Student: What kind of surface does this binder cover?

Tutor: It covers a mostly helical patch of holo-[acyl-carrier-protein] synthase from Gammaproteobacteria, with a stretch of strand and some loop alongside. The patch mixes charged and hydrophobic side chains. Every structure and outcome we discuss is computed, and none is measured.

Student: Here is the target sequence: MISGIGTDLIYIERIDATWQRFGERFLKRLLSENEYRQFESRGRDVRYLAKRFAAKEAAAKALGVGIGARARLCEIEVLNNPLGKPELSFYGAAADTIREQGIVGSHIALTDESDLAQAFVVFER

And here is the starting minibinder, 67 residues long: PSYKEILEEFIEFAEQGPGLDDIISLFKLVSEDDDDDDEDEEEELEEAIAAFEEFVKEKEEEEEEAQ

Structure prediction before any mutation:
């Protein structure tokens, strides 16, 4: 049964500007350690960052919580399965929120086009 | 950087175009203090966020009325 749905759309240039201004502070708060390594292995691509931001915003919207103590962006992790499909994982307070809401499944789609990145998240319970 | 300096940067982002909810989220992300035990800093952050959200709300209203 679907328990939540969320979407987000972000201008890639805003992610780029934020990264240029705040540097590692931005990256460490946005990305998990595993994502940071993937970001570097993919050539530090700003489109990677934009898709991660959109994905995590969409996930937070689907949970019905704001970004903060209940769900930090670095605690919402998006990596790929062996087939290249994006998958969500949750750590820390975000994992607690997932458990409290009885969520047993998650689905995500990501895309970027021109100057935009978009994500779509569905949770099941 | 101080919350005032961060706020000034994000006001400039708001003037560049739409997508104001994303700007609020980015402001929160770069403004958060990893030391959550300091109640005074948490209150300052919450006030800065509320002030920025109010600014964004007023700017959206101004743009709607200009058309």
């Amino acid at each position: 049964m679907i328990s939540g749905i969320g979407t987000d759309l972000i201008y890639i240039e805003r992610i780029d500007a934020t990264w240029q201004r705040f540097g590692e502070r931005f990256l460490k708060r946005l990305l998990s350690e595993n994502e940071y390594r993937q970001f570097e292995s993919r050539g530090r691509d700003v489109r990677y960052l934009a898709k991660r931001f959109a994905a995590k915003e969409a996930a937070a919207k689907a949970l019905g919580v704001g970004i903060g103590a209940r769900a930090r962006l670095c605690e919402i992790e998006v990596l790929n399965n062996p087939l290249g499909k994006p998958e969500l994982s949750f750590y820390g307070a975000a994992a607690d929120t997932i458990r409290e809401q009885g969520i047993v499944g998650s689905h995500i789609a990501l895309t970027d086009e021109s100057d935009l990145a978009q994500a779509f998240v569905v949770f099941e319970r | 950087p101080s919350y005032k300096e961060i706020l000034e940067e994000f006001i400039e982002f708001a003037e560049q175009g739409p997508g104001l909810d994303d700007i609020i989220s980015l402001f929160k992300l770069v403004s958060e203090d990893d030391d959550d035990d300091d109640e005074d800093e948490e209150e300052e952050l919450e006030e800065a966020i509320a002030a920025f959200e109010e600014f964004v709300k007023e700017k959206e209203e101004e743009e709607e009325e200009a058309q």

Each variant is compared with the reference, meaning the best design so far. How does G19H/L29D/V30Q fare?

Tutor: It ranks lower, so the starting design remains the reference. The swaps replace a binder loop glycine and make two hydrophobic positions in helix 2 polar. Neither design can be placed reliably on the target, so contacts cannot explain the difference.

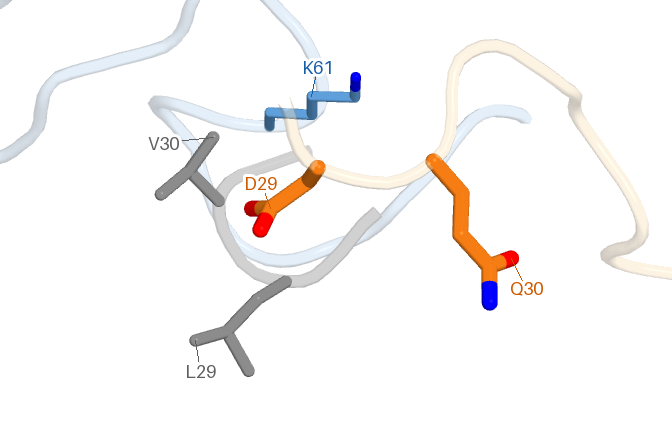
L29D and V30Q near target Lys61, with the old binder laid onto the new pose, old side chains in gray, new ones in orange and target residues in blue. Each close-up shows one of several predicted models, with close polar atoms joined by dashes; the text counts only contacts that most of the models share.

Student: What about F13I, in helix 1?

Tutor: It is predicted to bind better and becomes the reference. The binder now has a credible placement, with its Ile13 against target Ala17 and Arg21. A compact hydrophobic side chain may fit this helical surface more easily than an aromatic ring.

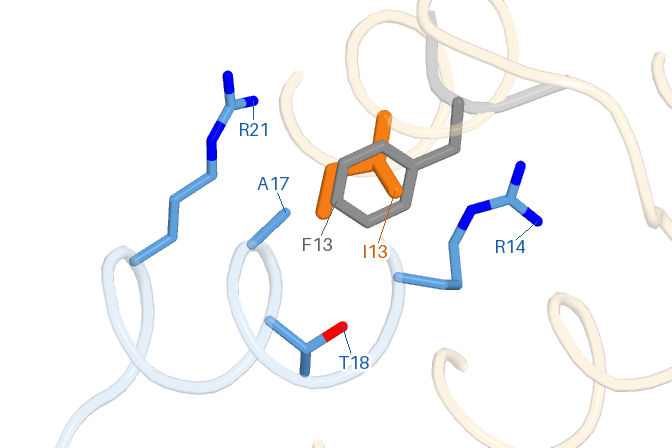
F13I with target Arg14, Ala17, Thr18 and Arg21.

Student: And D22Q, in helix 2?

Tutor: That underperforms badly in silico. Binder Asp22 rests against target Ile10 and Phe53, near the acidic Asp8 and Glu57. Removing its charge might seem helpful, yet the variant's placement becomes uncertain, and the contacts do not tell us why.

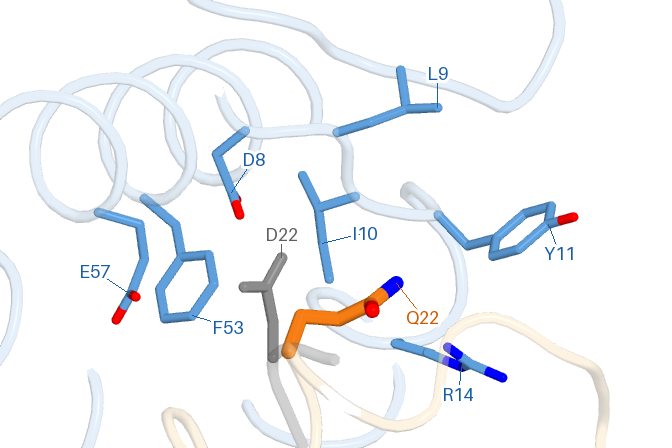
D22Q among target Asp8, Ile10, Phe53 and Glu57.

Student: What does I23T do next door?

Tutor: It is expected to hurt greatly. Binder Ile23 lies against target Arg14, and with the smaller, more polar threonine, this design has no dependable docking arrangement. The reference is unchanged.

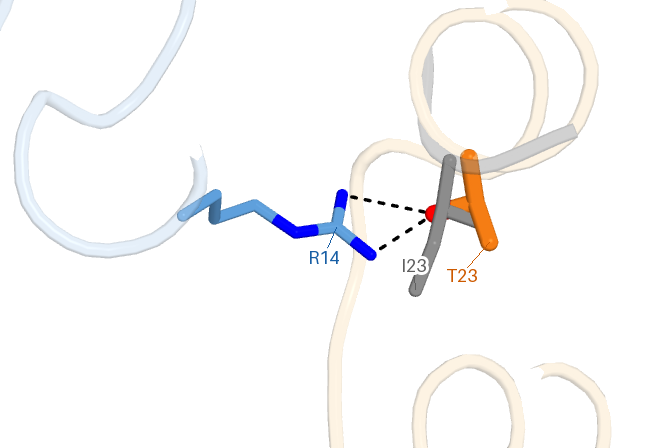
I23T beside target Arg14.

Student: How about S25A, in the same helix?

Tutor: It is predicted to bind worse. Binder Ser25 hydrogen-bonds to target Glu57, while alanine has no hydroxyl to offer. Losing that polar partner may explain the result, though the variant's position is too uncertain to check.

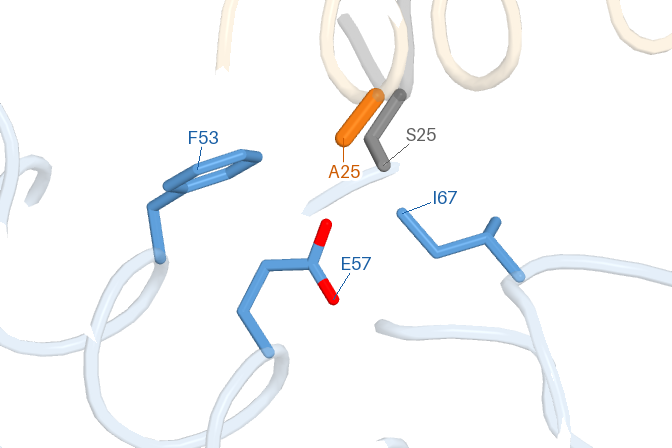
S25A with target Phe53, Glu57 and Ile67.

Student: What happens with P1Q/D22Q/D33P?

Tutor: It outperforms the reference in silico, and all three swaps carry forward. Binder Gln22 hydrogen-bonds to the backbone of target Leu9 and Tyr11, still touches Ile10, and brings no negative charge near Asp8 and Glu57. Binder position 1 trades a glancing contact with target Arg25 for packing against Phe22. Binder position 33 loses its faint touch on target Arg29, and binder Gly19 loses a backbone hydrogen bond to target Arg14. Since D22Q alone ranks far lower, context evidently matters, and no single swap gets the credit.

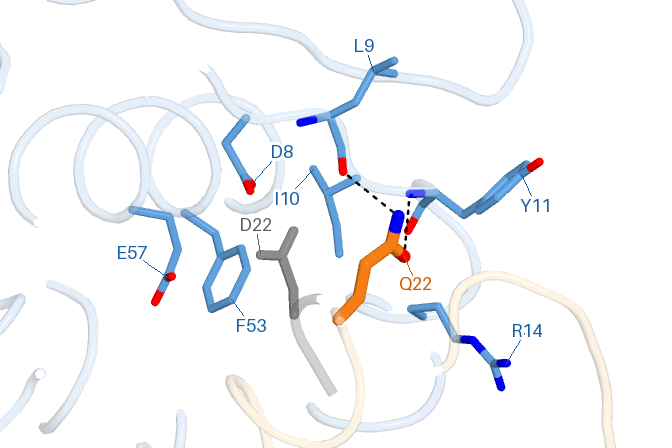
D22Q with target Asp8, Leu9, Ile10, Tyr11 and Glu57.

Student: And S25R?

Tutor: This ranks higher and is kept. In the reference, binder Ser25 only grazes target Phe53 and Glu57. Arginine lies along Glu57 and forms a salt bridge with it, so its reach and positive charge probably suit this acidic spot.

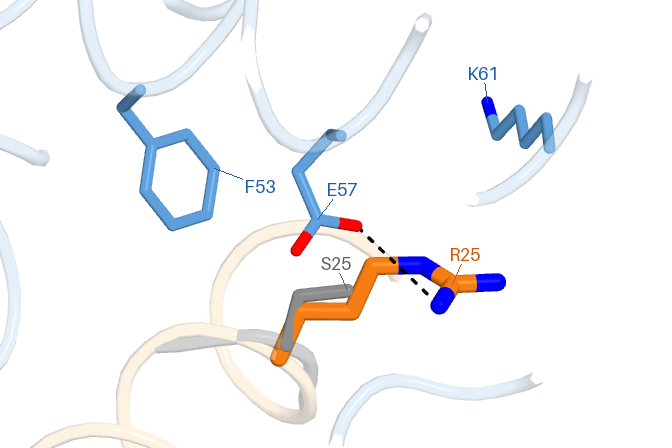
S25R near target Phe53, Glu57 and Lys61.

Student: How does E9A/Q22V/L29N compare?

Tutor: Predicted binding is far worse, and no reliable placement emerges. Alanine cannot make binder Glu9's salt bridge to target Arg21, and valine lacks the amide that binder Gln22 offers the target backbone. Asparagine puts a polar group where binder Leu29 nestles among target Phe26, Arg29, Leu30, Phe53 and Leu73. Any of these could contribute.

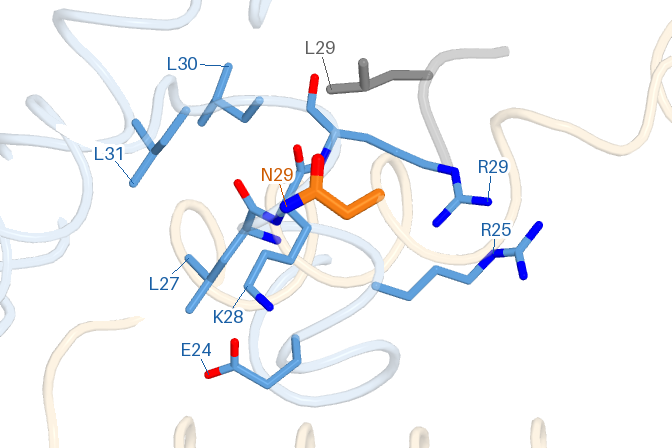
L29N, with the variant laid onto the earlier design's pose, near target Arg25, Arg29 and Leu30.

Student: What about E9L/A14M/E32P?

Tutor: It ranks far lower, with its docking unresolved. The swaps remove two binder acids: Glu9, paired with target Arg21, and the loop's Glu32, paired with target Arg72. Methionine also adds bulk where binder Ala14 skims target Arg14. These effects cannot be separated.

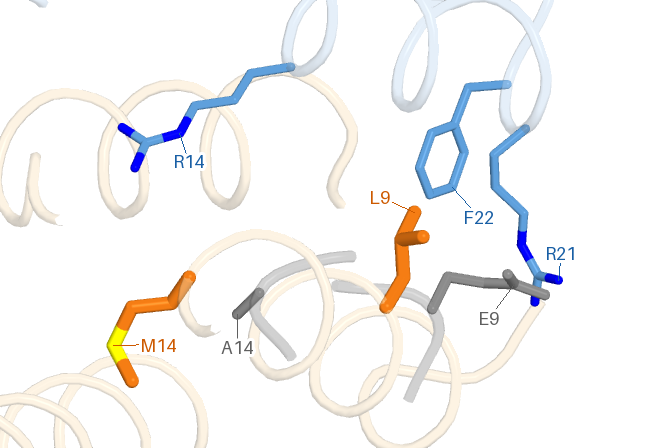
E9L and A14M with target Arg14, Arg21 and Phe22.

Student: What is the prediction for I13E?

Tutor: The swap is expected to hurt a great deal. Binder Ile13 packs against target Ala17 and Arg21 and makes a backbone hydrogen bond to Arg14, whereas glutamate merely brushes Arg14 and Ala17. Some contacts appear elsewhere, but binder Glu12 loses its salt bridge to target Arg21. Despite the nearby arginines, this position seems to need compact hydrophobic packing.

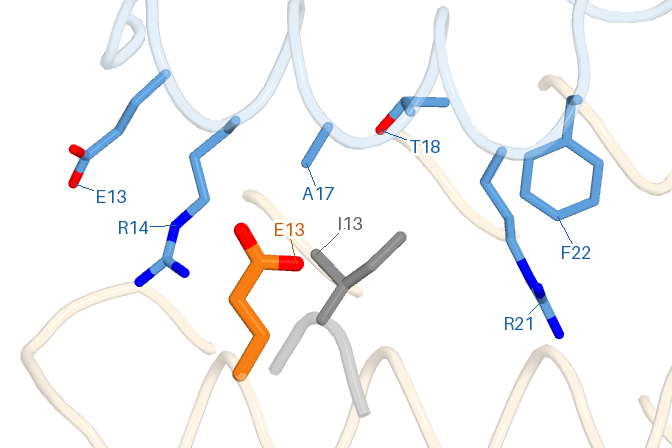
I13E among target Glu13, Arg14, Ala17 and Arg21.

Student: And I23T on the present reference?

Tutor: Here it is predicted to bind better, and it carries forward. Threonine touches target Arg14 just as isoleucine does. Binder Gln16 gains a backbone hydrogen bond to that arginine, while binder Leu26 and Val30 lose contact with target Ile15 and Arg25, respectively. The swaps adopted since the earlier I23T variant may let the binder settle differently around threonine.

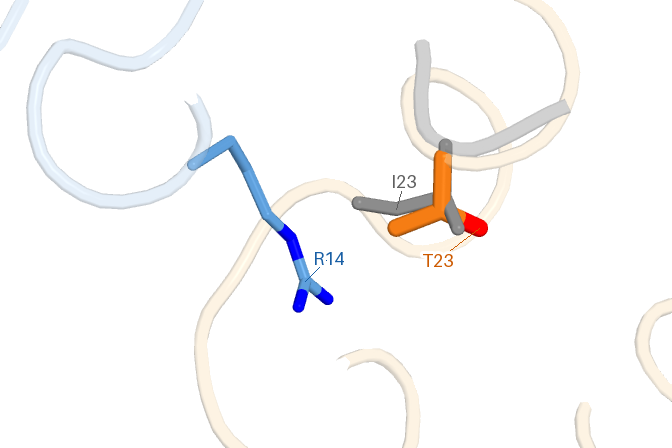
I23T and target Arg14.

Student: How does P18E/L20K/Q22W do?

Tutor: It underperforms by a wide margin in silico. Binder Glu18 gains a salt bridge to target Arg14 but gives up proline's packing against Tyr11 and Glu13. Binder Lys20 makes no lasting contact. Binder Trp22 lies against target Ile10 and Arg14, without glutamine's hydrogen bonds to the strand. Binder Ile13 and Gln16 also lose their backbone bonds to target Arg14, so the combined losses probably outweigh the gains.

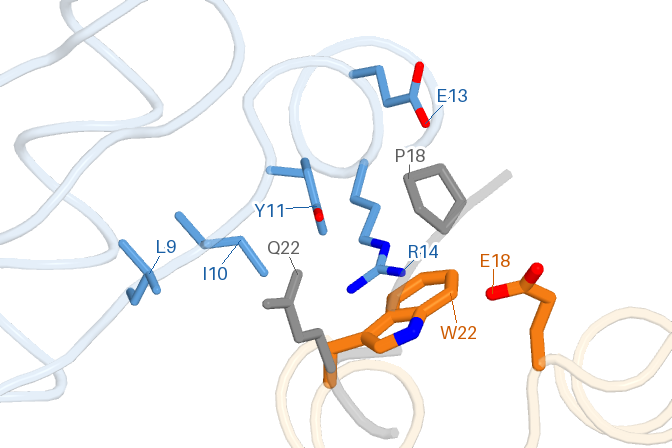
Q22W and P18E with target Leu9, Ile10, Tyr11, Glu13 and Arg14.

Student: What about P18N alone, in that loop?

Tutor: It ranks lower. Asparagine keeps the contact with target Tyr11 and the backbone bond to Arg14, but loses Glu13. Among other shifts, binder Gln16 no longer bonds to target Arg14. Proline's rigid ring may help shape this loop.

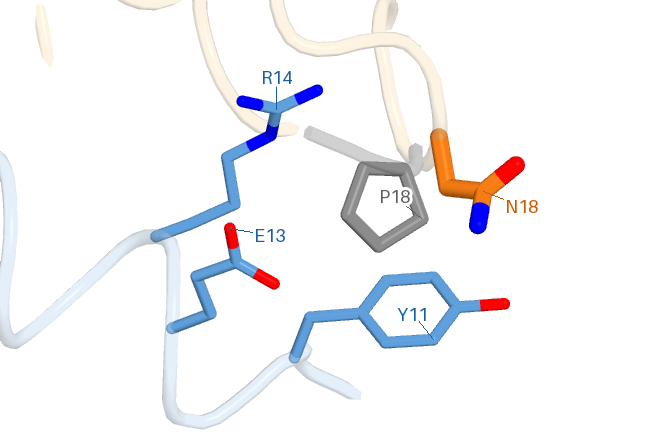
P18N beside target Tyr11, Glu13 and Arg14.

Student: And E9S, in helix 1?

Tutor: That swap is expected to help, and it joins the reference. Binder Glu9's salt bridge to target Arg21 and contact with Phe22 give way to a backbone hydrogen bond to Arg21. A small side chain may let the helix sit more favorably, and the salt bridge appears dispensable.

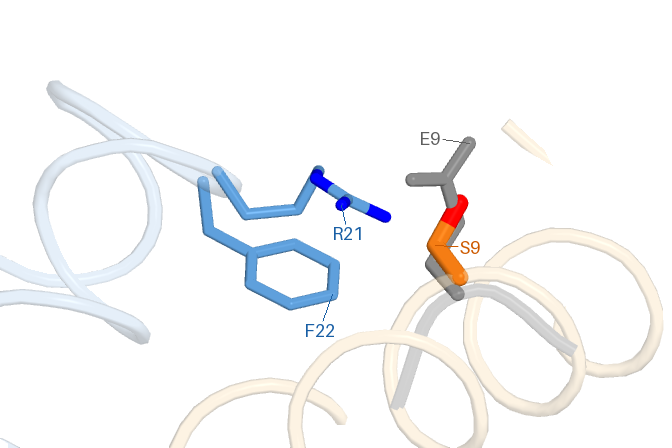
E9S with target Arg21 and Phe22.

Student: What does F55Y do in helix 3?

Tutor: It is predicted to bind worse. Neither ring has a steady contact with the target. Binder Leu26 gains a contact with target Ile15, which does not explain the decline.

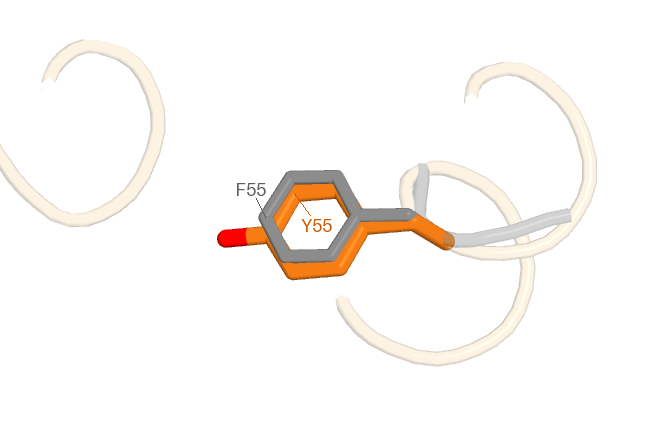
F55Y, with no target residue close enough to draw.

Student: And K57A?

Tutor: This variant underperforms in silico. Neither lysine nor alanine engages the target, so the effect is presumably indirect. Binder Val30 gains contacts with target Arg25 and Arg29, while binder Gln16 loses its bond to target Arg14 and binder Gln22 its packing against target Tyr11.

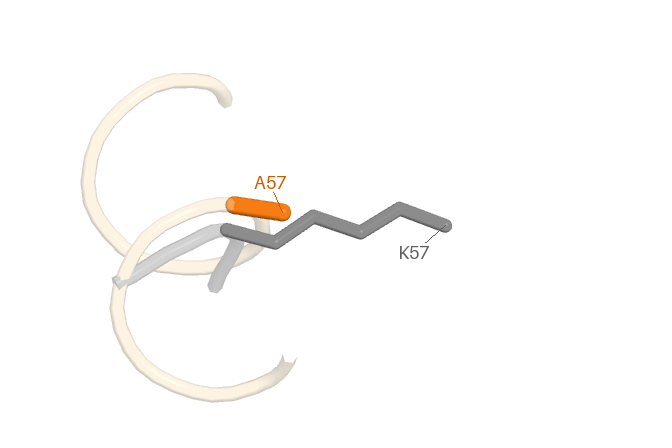
K57A, with no target residue within drawing range.

Student: How about A14R/R25Y/D34F?

Tutor: It ranks far lower and cannot be docked with confidence. In the reference, binder Arg25 forms salt bridges with target Asp8 and Glu57, and binder Asp34 pairs with target Arg29. Neutral aromatic rings can replace neither charge. A14R also puts a positive side chain where the binder backbone bonds to target Arg14. All three are plausible causes.

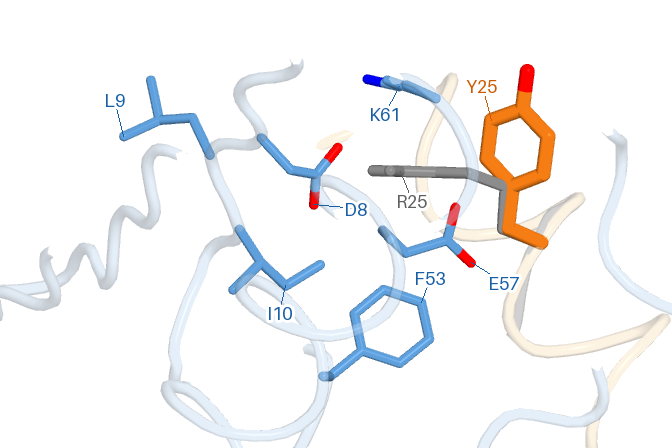
R25Y among target Asp8, Phe53, Glu57 and Lys61.

Student: What happens with E64A, near the end of helix 3?

Tutor: It is expected to hurt. The position has no stable target contact before or after. Binder Leu26 picks up target Phe26, but the contacts leave the result unexplained.

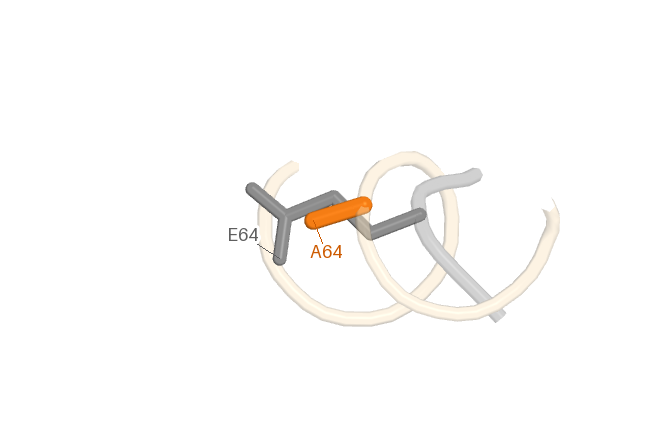
E64A, with no target residue near enough to show.

Student: And S9P?

Tutor: Binding is predicted to be much worse. Proline lies against target Arg21 and Phe22, but serine's backbone bond to Arg21 disappears. Binder Ile13 also loses that arginine, and binder Ala14 and Gln16 lose their bonds to target Arg14. Proline lacks a backbone amide hydrogen and probably distorts helix 1.

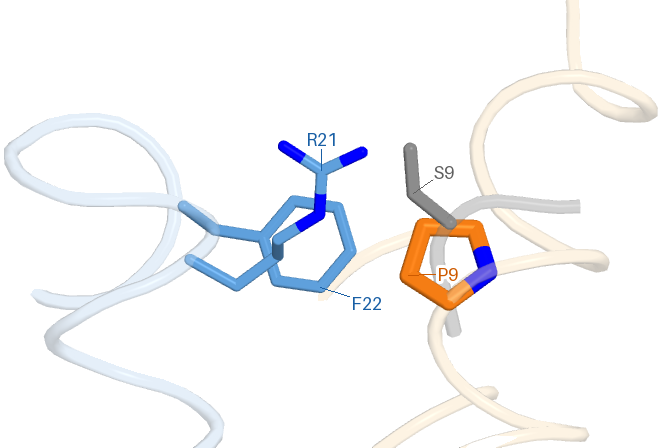
S9P beside target Arg21 and Phe22.

Student: Which design is best overall?

Tutor: The one carrying P1Q/E9S/F13I/D22Q/I23T/S25R/D33P. It ranks far higher than the start, and its interface is predicted with confidence.

Its sequence is: QSYKEILESFIEIAEQGPGLDQTIRLFKLVSEPDDDDDEDEEEELEEAIAAFEEFVKEKEEEEEEAQ

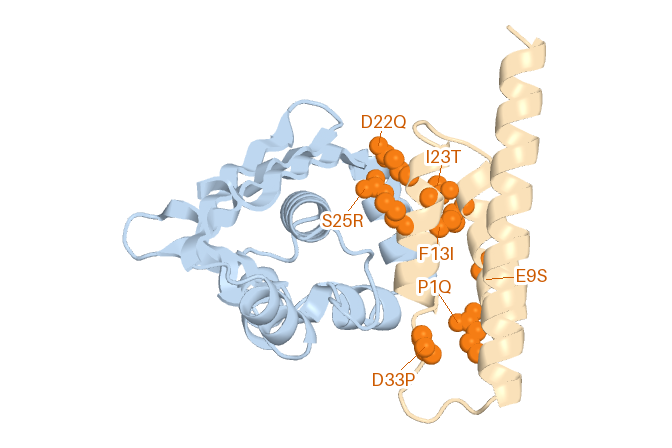
The whole final complex, with the target in pale blue, the binder in pale orange and side chains that differ from the start as orange spheres.

Student: So what does this target want from a binder?

Tutor: Along binder helix 1, the predictions favor a compact hydrophobic Ile13 against target Ala17 and Arg21, and a small Ser9. Binder Ile6 and Phe10 cover target Phe22. The end of that helix and the following loop offer backbone hydrogen bonds to target Arg14, with proline preferred at binder position 18.

In helix 2, they favor a long, positive Arg25 facing target Asp8 and Glu57. Binder Gln22 supplies an amide for the target strand, and binder Thr23 meets target Arg14, though both are favored only alongside other swaps. Binder Leu29 and Val30 cover the hydrophobic patch around target Phe26. Beyond them, the binder's acidic Asp34 and Asp35 pair with target Arg29 and Arg72.

The predictions disfavor glutamate or phenylalanine at binder position 13, proline at 9 and alanine at 25. Polar residues at 29 and valine or tryptophan at 22 also look risky, though that evidence comes only from combined swaps. Even in helix 3, which makes no steady target contact, they favor leaving Phe55, Lys57 and Glu64 as they are.